Mutating a nanobody against an anti-sigma factor antagonist

The target is an anti-sigma factor antagonist from Bacillaceae, possibly a single domain of the protein.

Target sequence: MNILIDVRDLNDSKYVTIRGEIDVYTAPELKEQLLPISEMEKVNMIVDLRGVSYLDSTGLGVFIGIFKNVQKNHGEFKLVGLSERLERLFSITGLSEIMTIERKLEGELT

The binder is a nanobody, with this starting sequence: QVQLVESGGGLVQAGGSLRLSCAASGSISGMAIMGWYRQAPGKQRELVAAITSSGDTVYADSVKGRFTLSRDNAKNTVYLQMNSLKPEDTAVYYCNVLNRDSYWGQGTQVTVSS

A model of the two together, with the target as the first chain:
Amino acid sequence: MNILIDVRDLNDSKYVTIRGEIDVYTAPELKEQLLPISEMEKVNMIVDLRGVSYLDSTGLGVFIGIFKNVQKNHGEFKLVGLSERLERLFSITGLSEIMTIERKLEGELT
Amino acid sequence: QVQLVESGGGLVQAGGSLRLSCAASGSISGMAIMGWYRQAPGKQRELVAAITSSGDTVYADSVKGRFTLSRDNAKNTVYLQMNSLKPEDTAVYYCNVLNRDSYWGQGTQVTVSS
Repeated sequence: MNILIDVRDLNDSKYVTIRGEIDVYTAPELKEQLLPISEMEKVNMIVDLRGVSYLDSTGLGVFIGIFKNVQKNHGEFKLVGLSERLERLFSITGLSEIMTIERKLEGELT
Repeated sequence: QVQLVESGGGLVQAGGSLRLSCAASGSISGMAIMGWYRQAPGKQRELVAAITSSGDTVYADSVKGRFTLSRDNAKNTVYLQMNSLKPEDTAVYYCNVLNRDSYWGQGTQVTVSS
């Protein structure tokens, strides 16, 4: 198992910290842990990718599915702590125009 | 190692419809994300729609409700049904397959006249 997932309640938000690599081997556990949270009504889910060293299309697919589920349940989904490489991945794929991605880490909101 | 064949583009009047298809061949992970991007002259390439292997879709706001992306995993083919076309949809449409690497088609022209 190559990822560590921590979920905390933080000021009415579910704050998720992920460490390690998100790929075909780890994505199922990531989905299993995040899916119940994404089904909560009006959840504010923040996913911190600071500790994520690798993310491929399998991991992107998990985040897309979680994002869609959060929206379906009238919540908000936000990615924070992306490395430069990950920011470029979301920019190049255009997903940064669909999902909320915070360039600044904690405490900087509009 | 992955080859993409796009088809279905063309010239259509505003309000019309087109269906784009993109068939992928070669070594493709079953977990690949497939989709369509477009680029109008003088603009950057933008995401139109993407679909995961499990069938989850995302759409650009500009096309929501008008475009539908579907996927046939057995044929590694995606289809973009484009309804209620507008002149601002005029662009070259590129098929994309994302797995470990990103693969692009040659593009197909869609022109929507008023």

Both chains are numbered sequentially, without an antibody numbering scheme. The site is a largely helical face of the target, where Leu60, Ile64, Leu89, Ile92 and Ile98 offer hydrophobic surface and Asp56, Ser57, Thr58, Lys68 and Thr93 offer polar groups. All structures and binding effects here are computed estimates rather than measurements. Every mutation is made in the binder, on the best design so far, called the incumbent.

1. I'd call p.Val58Tyr + p.Asn99Gln a heavy loser for predicted binding. Val58, in CDR2, rests against target Phe67 and Ile98, while Asn99, in CDR3, grazes target Ser57. The mutant cannot be placed reliably on the target. Tyrosine may be too bulky for the valine's space, but the two effects cannot be separated.

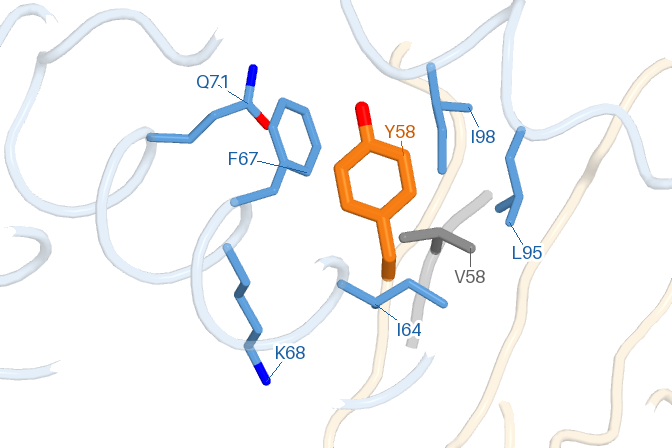
The p.Val58Tyr mutation (old side chain gray, new orange) is shown with target residues in blue, including Phe67 and Ile98. These views use one predicted model apiece and draw its polar contacts as dashes; only those that persist from model to model count as bonds in the text.

2. With p.Ser102Met, the complex is expected to be more stable. Ser102, in CDR3, has no lasting contact, whereas methionine lies against target Ile92 and Thr93. Its long, flexible side chain probably covers nonpolar surface that serine cannot reach. This mutant becomes the incumbent.

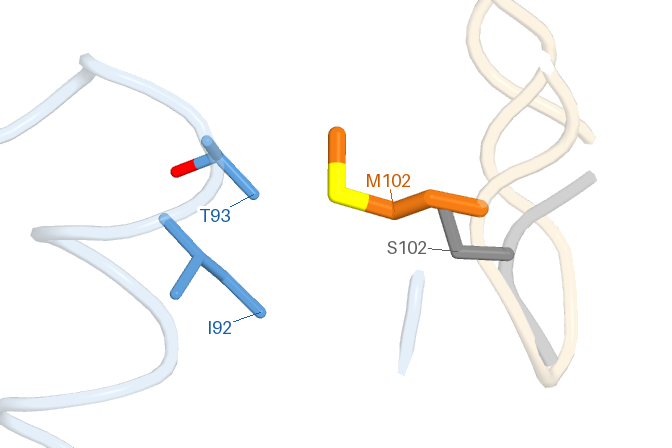
The p.Ser102Met mutation is shown with target Ile92 and Thr93.

3. For p.Ala32Gly + p.Leu98Ile, predicted affinity is far lower than the incumbent's. CDR1 residue 32 only brushes target Ser57 in either form. In CDR3, Ile98 trades leucine's light contacts with target Ser57, Leu60 and Thr93 for packing on Thr93 alone. Binder Val58 gains target Ile64, but binder Ile33 loses target Ser57. Either glycine's flexibility or isoleucine's branching near the backbone could unsettle the loops.

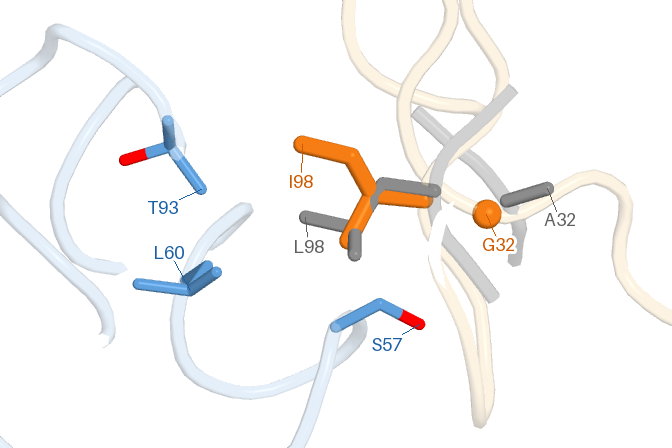
The p.Ala32Gly + p.Leu98Ile mutations are shown with target Ser57, Leu60 and Thr93.

4. The mutation p.Leu98Thr greatly weakens modelled binding. Threonine still grazes target Ser57 and Thr93 but no longer reaches Leu60. A short, polar, β-branched residue seems poorly suited to this partly hydrophobic spot.

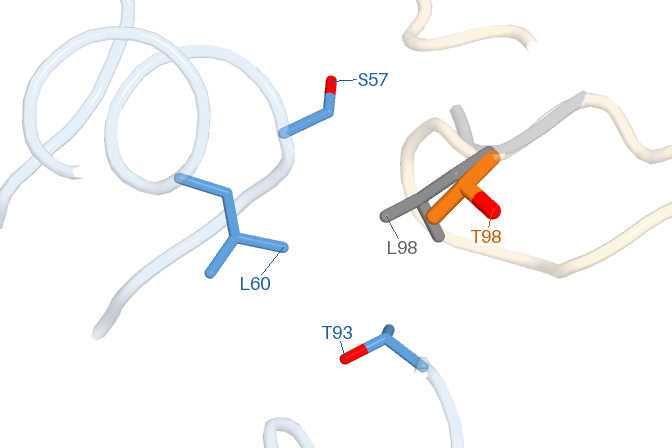
The p.Leu98Thr mutation is shown with target Ser57, Leu60 and Thr93.

5. The predicted affinity of p.Ile33Val + p.Thr57Arg comes out far behind. In the incumbent, Ile33 of CDR1 packs against target Ser57 and Leu60, and Thr57 of CDR2 hydrogen-bonds to target Lys68. No dependable binding arrangement emerges for the mutant. Valine removes a packing carbon and arginine brings positive charge near a lysine, so either could be responsible.

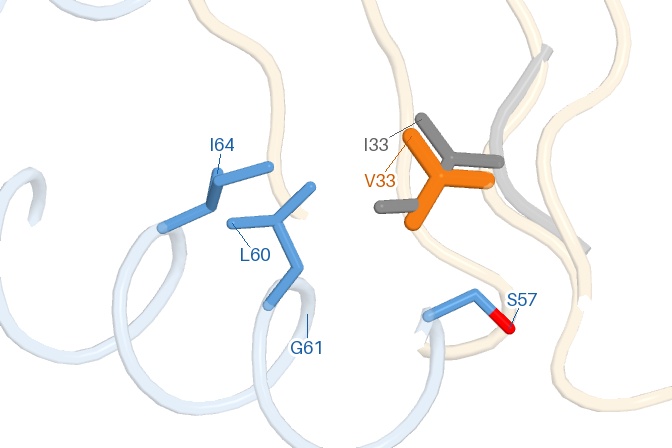
The p.Ile33Val mutation is shown with target Ser57, Leu60, Gly61 and Ile64.

6. The p.Thr57Ile + p.Asn99Arg mutant shows improved binding in the model. Ile57 holds target Lys68 through a backbone hydrogen bond, which needs no hydroxyl. Where Asn99 merely brushed target Ser57, Arg99 forms backbone hydrogen bonds with it. These may anchor CDR3, though neither mutation is tested alone. Both pass into the new incumbent.

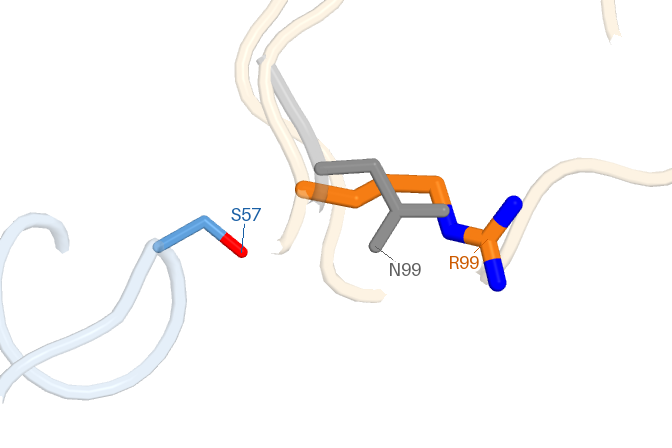
The p.Asn99Arg mutation is shown with target Ser57.

7. I'd call p.Leu98Phe neutral for predicted binding. Leu98 now packs against target Ser57, and the larger ring adds target Asp56, Leu60 and Leu89. Binder Met31 gains target Val24 and binder Arg99 forms a salt bridge with target Asp56, but framework Leu47 loses target Ile98. Gains and losses may cancel, and the incumbent stays.

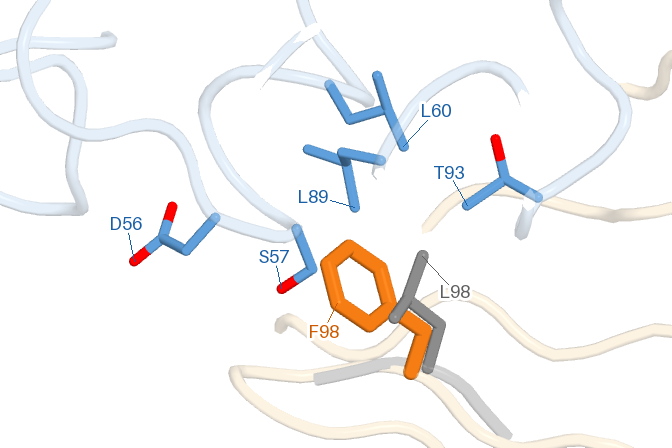
The p.Leu98Phe mutation is shown with target Asp56, Ser57, Leu60, Leu89 and Thr93.

8. If the binder acquires p.Asp56Asn, the complex is expected to be less stable. Both versions of this CDR2 residue rest on target Gly65, so the contacts give no explanation. The lost negative charge may have complemented nearby target Lys68.

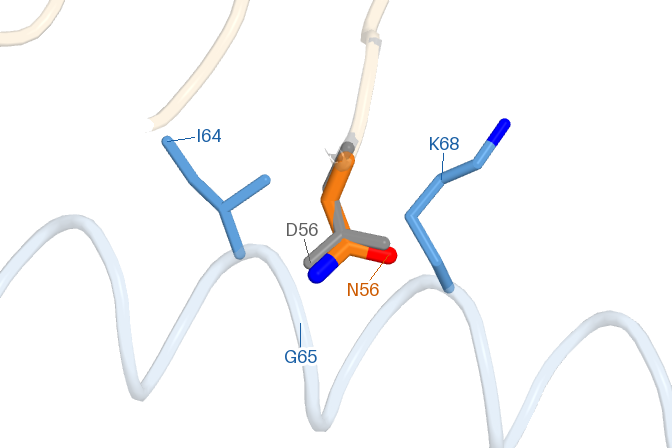
The p.Asp56Asn mutation is shown with target Ile64, Gly65 and Lys68.

9. For p.Ala32Tyr + p.Ile33Leu, computed affinity is lower. Despite its size, Tyr32 only skims target Ser57, as alanine does. Leu33 contacts target Ile64 in place of Ser57 and Leu60, and binder Arg99 loses its backbone-to-backbone bond with target Ser57. Reshaping CDR1 may therefore disturb CDR3 as well.

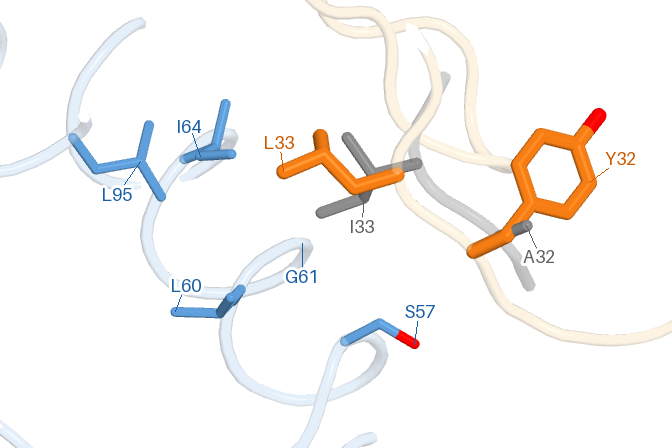
The p.Ala32Tyr + p.Ile33Leu mutations are shown with target Ser57, Leu60 and Ile64.

10. The pair p.Leu98Phe + p.Arg99Gly has no appreciable effect on predicted binding. Phe98 again reaches target Asp56, Ser57, Leu60 and Leu89, while binder Asp56 loses target Gly65. Gly99 keeps the backbone bonds to target Ser57, suggesting that, beside Phe98 at least, the main chain matters more here than the arginine side chain. The incumbent stays.

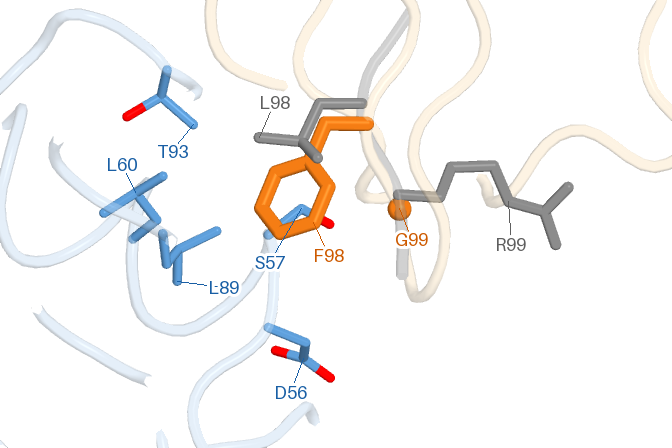
The p.Leu98Phe + p.Arg99Gly mutations are shown with target Asp56, Ser57, Leu60 and Leu89.

11. The modelled affinity of p.Leu98Arg + p.Arg99Lys falls far behind the incumbent's. The nanobody docks differently, and both positions leave target Ser57. Arg98 bonds to the backbone of target Arg103, and Lys99 pairs with target Glu76. A charge at position 98 plausibly conflicts with the hydrophobic surface of the original site.

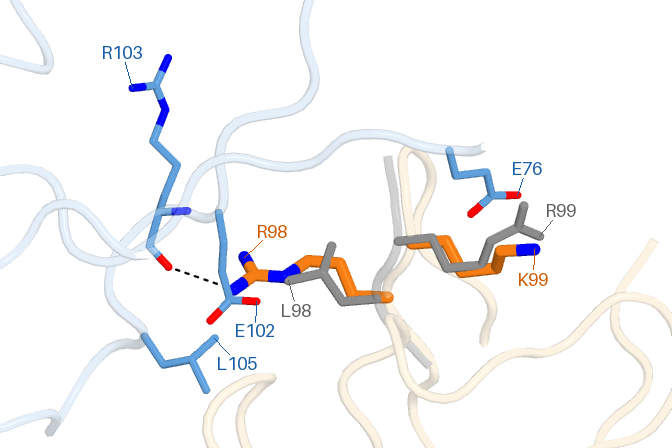
The p.Leu98Arg + p.Arg99Lys mutations are shown near target Glu76 and Arg103, with the old binder laid onto the new pose.

12. The p.Arg99Asn + p.Arg100Ser mutant shows reduced predicted binding. Asn99 returns to grazing target Ser57, without the backbone bonds, and Ser100 loses the slight contact that CDR3 Arg100 makes with target Tyr54. The missing bonds are a plausible cause, but both mutations also remove positive charge near target Asp56.

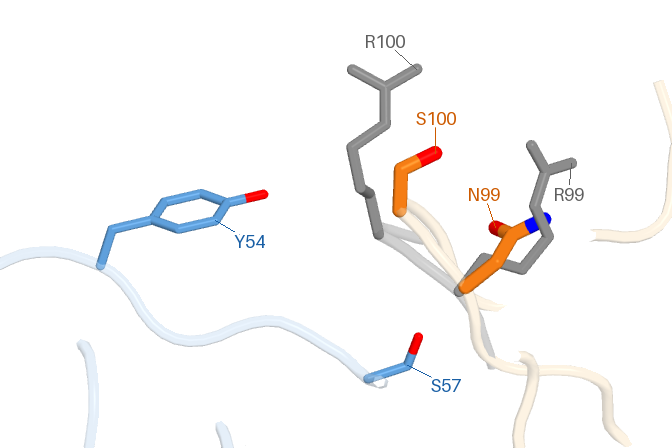
The p.Arg99Asn + p.Arg100Ser mutations are shown with target Tyr54 and Ser57.

13. I'd call p.Arg100Trp a severe loser for modelled binding. Tryptophan, like arginine, scarcely meets target Tyr54, and binder Met31 even gains target Val24. These contacts do not account for the decline. Arginine may contribute through its charge or through the shape of the loop.

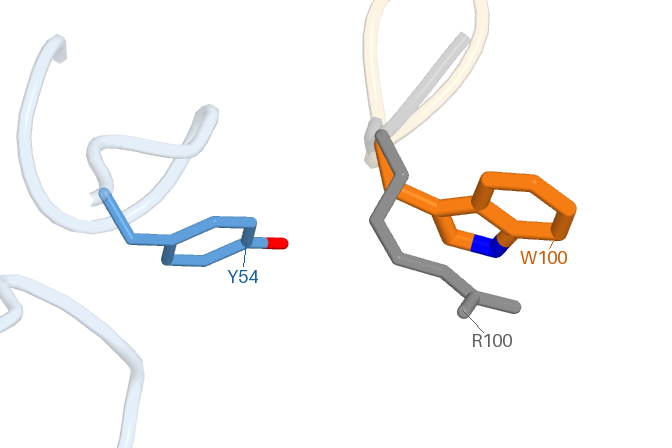
The p.Arg100Trp mutation is shown with target Tyr54.

14. With p.Ile33Leu + p.Thr52Leu, the complex is expected to be much less stable. Ile33 sits against target Ser57 and Leu60, and CDR2 Thr52 against target Gly61 and Ile64. The mutant has no trustworthy modelled position, perhaps because two leucines fit badly against this helix.

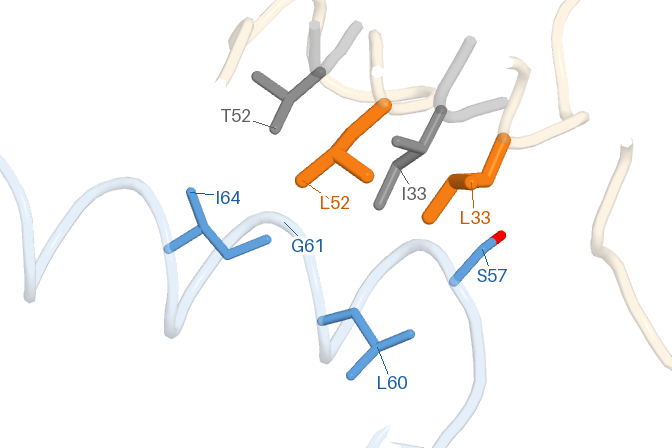
The p.Ile33Leu + p.Thr52Leu mutations are shown with target Ser57, Leu60, Gly61 and Ile64.

15. For p.Met31His + p.Leu98Phe, predicted affinity is higher. His31, in CDR1, keeps methionine's packing on target Thr58 and backbone bond to target Ser57, and adds target Val24. Phe98 spreads from target Ser57 onto Asp56, Leu60 and Leu89, and binder Arg99 forms a salt bridge with target Asp56. Since Phe98 alone is neutral, histidine appears to make the difference in its company. Mutant 7 also reaches target Val24, so the rigid ring's advantage may lie in finer details of fit. Both mutations enter the incumbent.

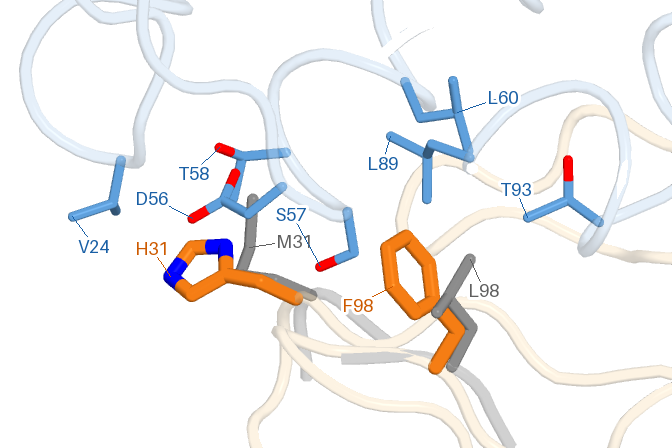
The p.Met31His + p.Leu98Phe mutations are shown with target Val24, Asp56, Ser57, Thr58, Leu60 and Leu89.

16. The mutation p.Thr52Leu sharply weakens predicted binding. Leucine keeps threonine's contacts with target Gly61 and Ile64, but binder Val58 loses its packing against target Lys68. Glycine lets the binder approach the helix closely, and a larger side chain may push CDR2 away.

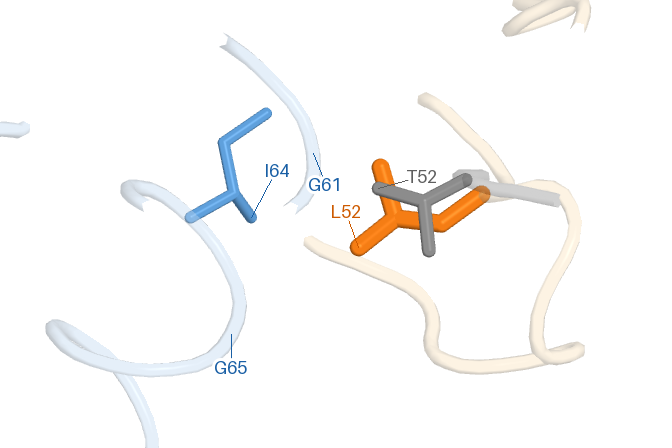
The p.Thr52Leu mutation is shown with target Gly61, Ile64 and Gly65.

17. The computed affinity of p.His31Thr + p.Arg100Leu comes out far behind. Thr31 retains the backbone bond to target Ser57 but loses Val24 and Thr58. Arg100 lightly touches target Tyr54 and Asp56, whereas Leu100 packs against that aspartate, and binder Arg99 loses its salt bridge to it. Both reduced packing and poorer charge pairing could contribute.

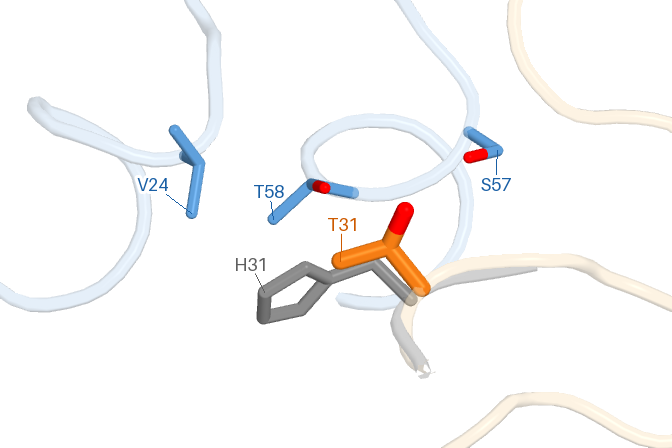
The p.His31Thr mutation is shown with target Val24, Ser57 and Thr58.

The best design is mutant 15, carrying p.Met31His + p.Thr57Ile + p.Leu98Phe + p.Arg99Gly's alternative, p.Asn99Arg, together with p.Ser102Met. Its interface is modelled with confidence, and it is predicted to bind far better than the starting nanobody.

Final sequence: QVQLVESGGGLVQAGGSLRLSCAASGSISGHAIMGWYRQAPGKQRELVAAITSSGDIVYADSVKGRFTLSRDNAKNTVYLQMNSLKPEDTAVYYCNVFRRDMYWGQGTQVTVSS

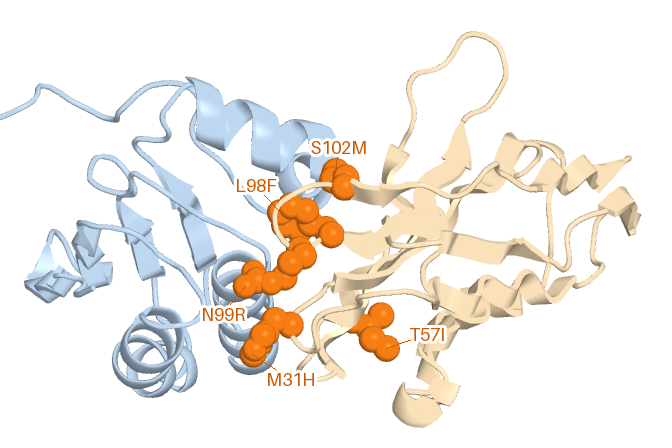
The final complex is shown with the target pale blue, the binder pale orange and the side chains that differ from the start as orange spheres.

The predictions favor a binder that grips target Ser57 through backbone hydrogen bonds from positions 31 and 99 and surrounds them with well-fitted packing. They favor His31 against target Val24 and Thr58, Ile33 against target Leu60, a large hydrophobic residue at 98 such as phenylalanine, and Met102 over target Ile92 and Thr93. Arginine suits position 99, although glycine is tolerated beside Phe98, and every mutant replacing Arg100 fares worse.

In CDR2, the predictions favor a compact Thr52 against target Gly61 and an acidic residue at 56, with Ile57 and Val58 meeting target Lys68. Framework Tyr37 and Leu47, never mutated, complete the interface at target Thr93, Gly94 and Ile98. The changes to avoid are leucine at 52, threonine at 98, tryptophan at 100 and asparagine at 56. Evidence from paired mutations alone also argues against reshaping positions 32 and 33, enlarging 58, or placing a charge at 98.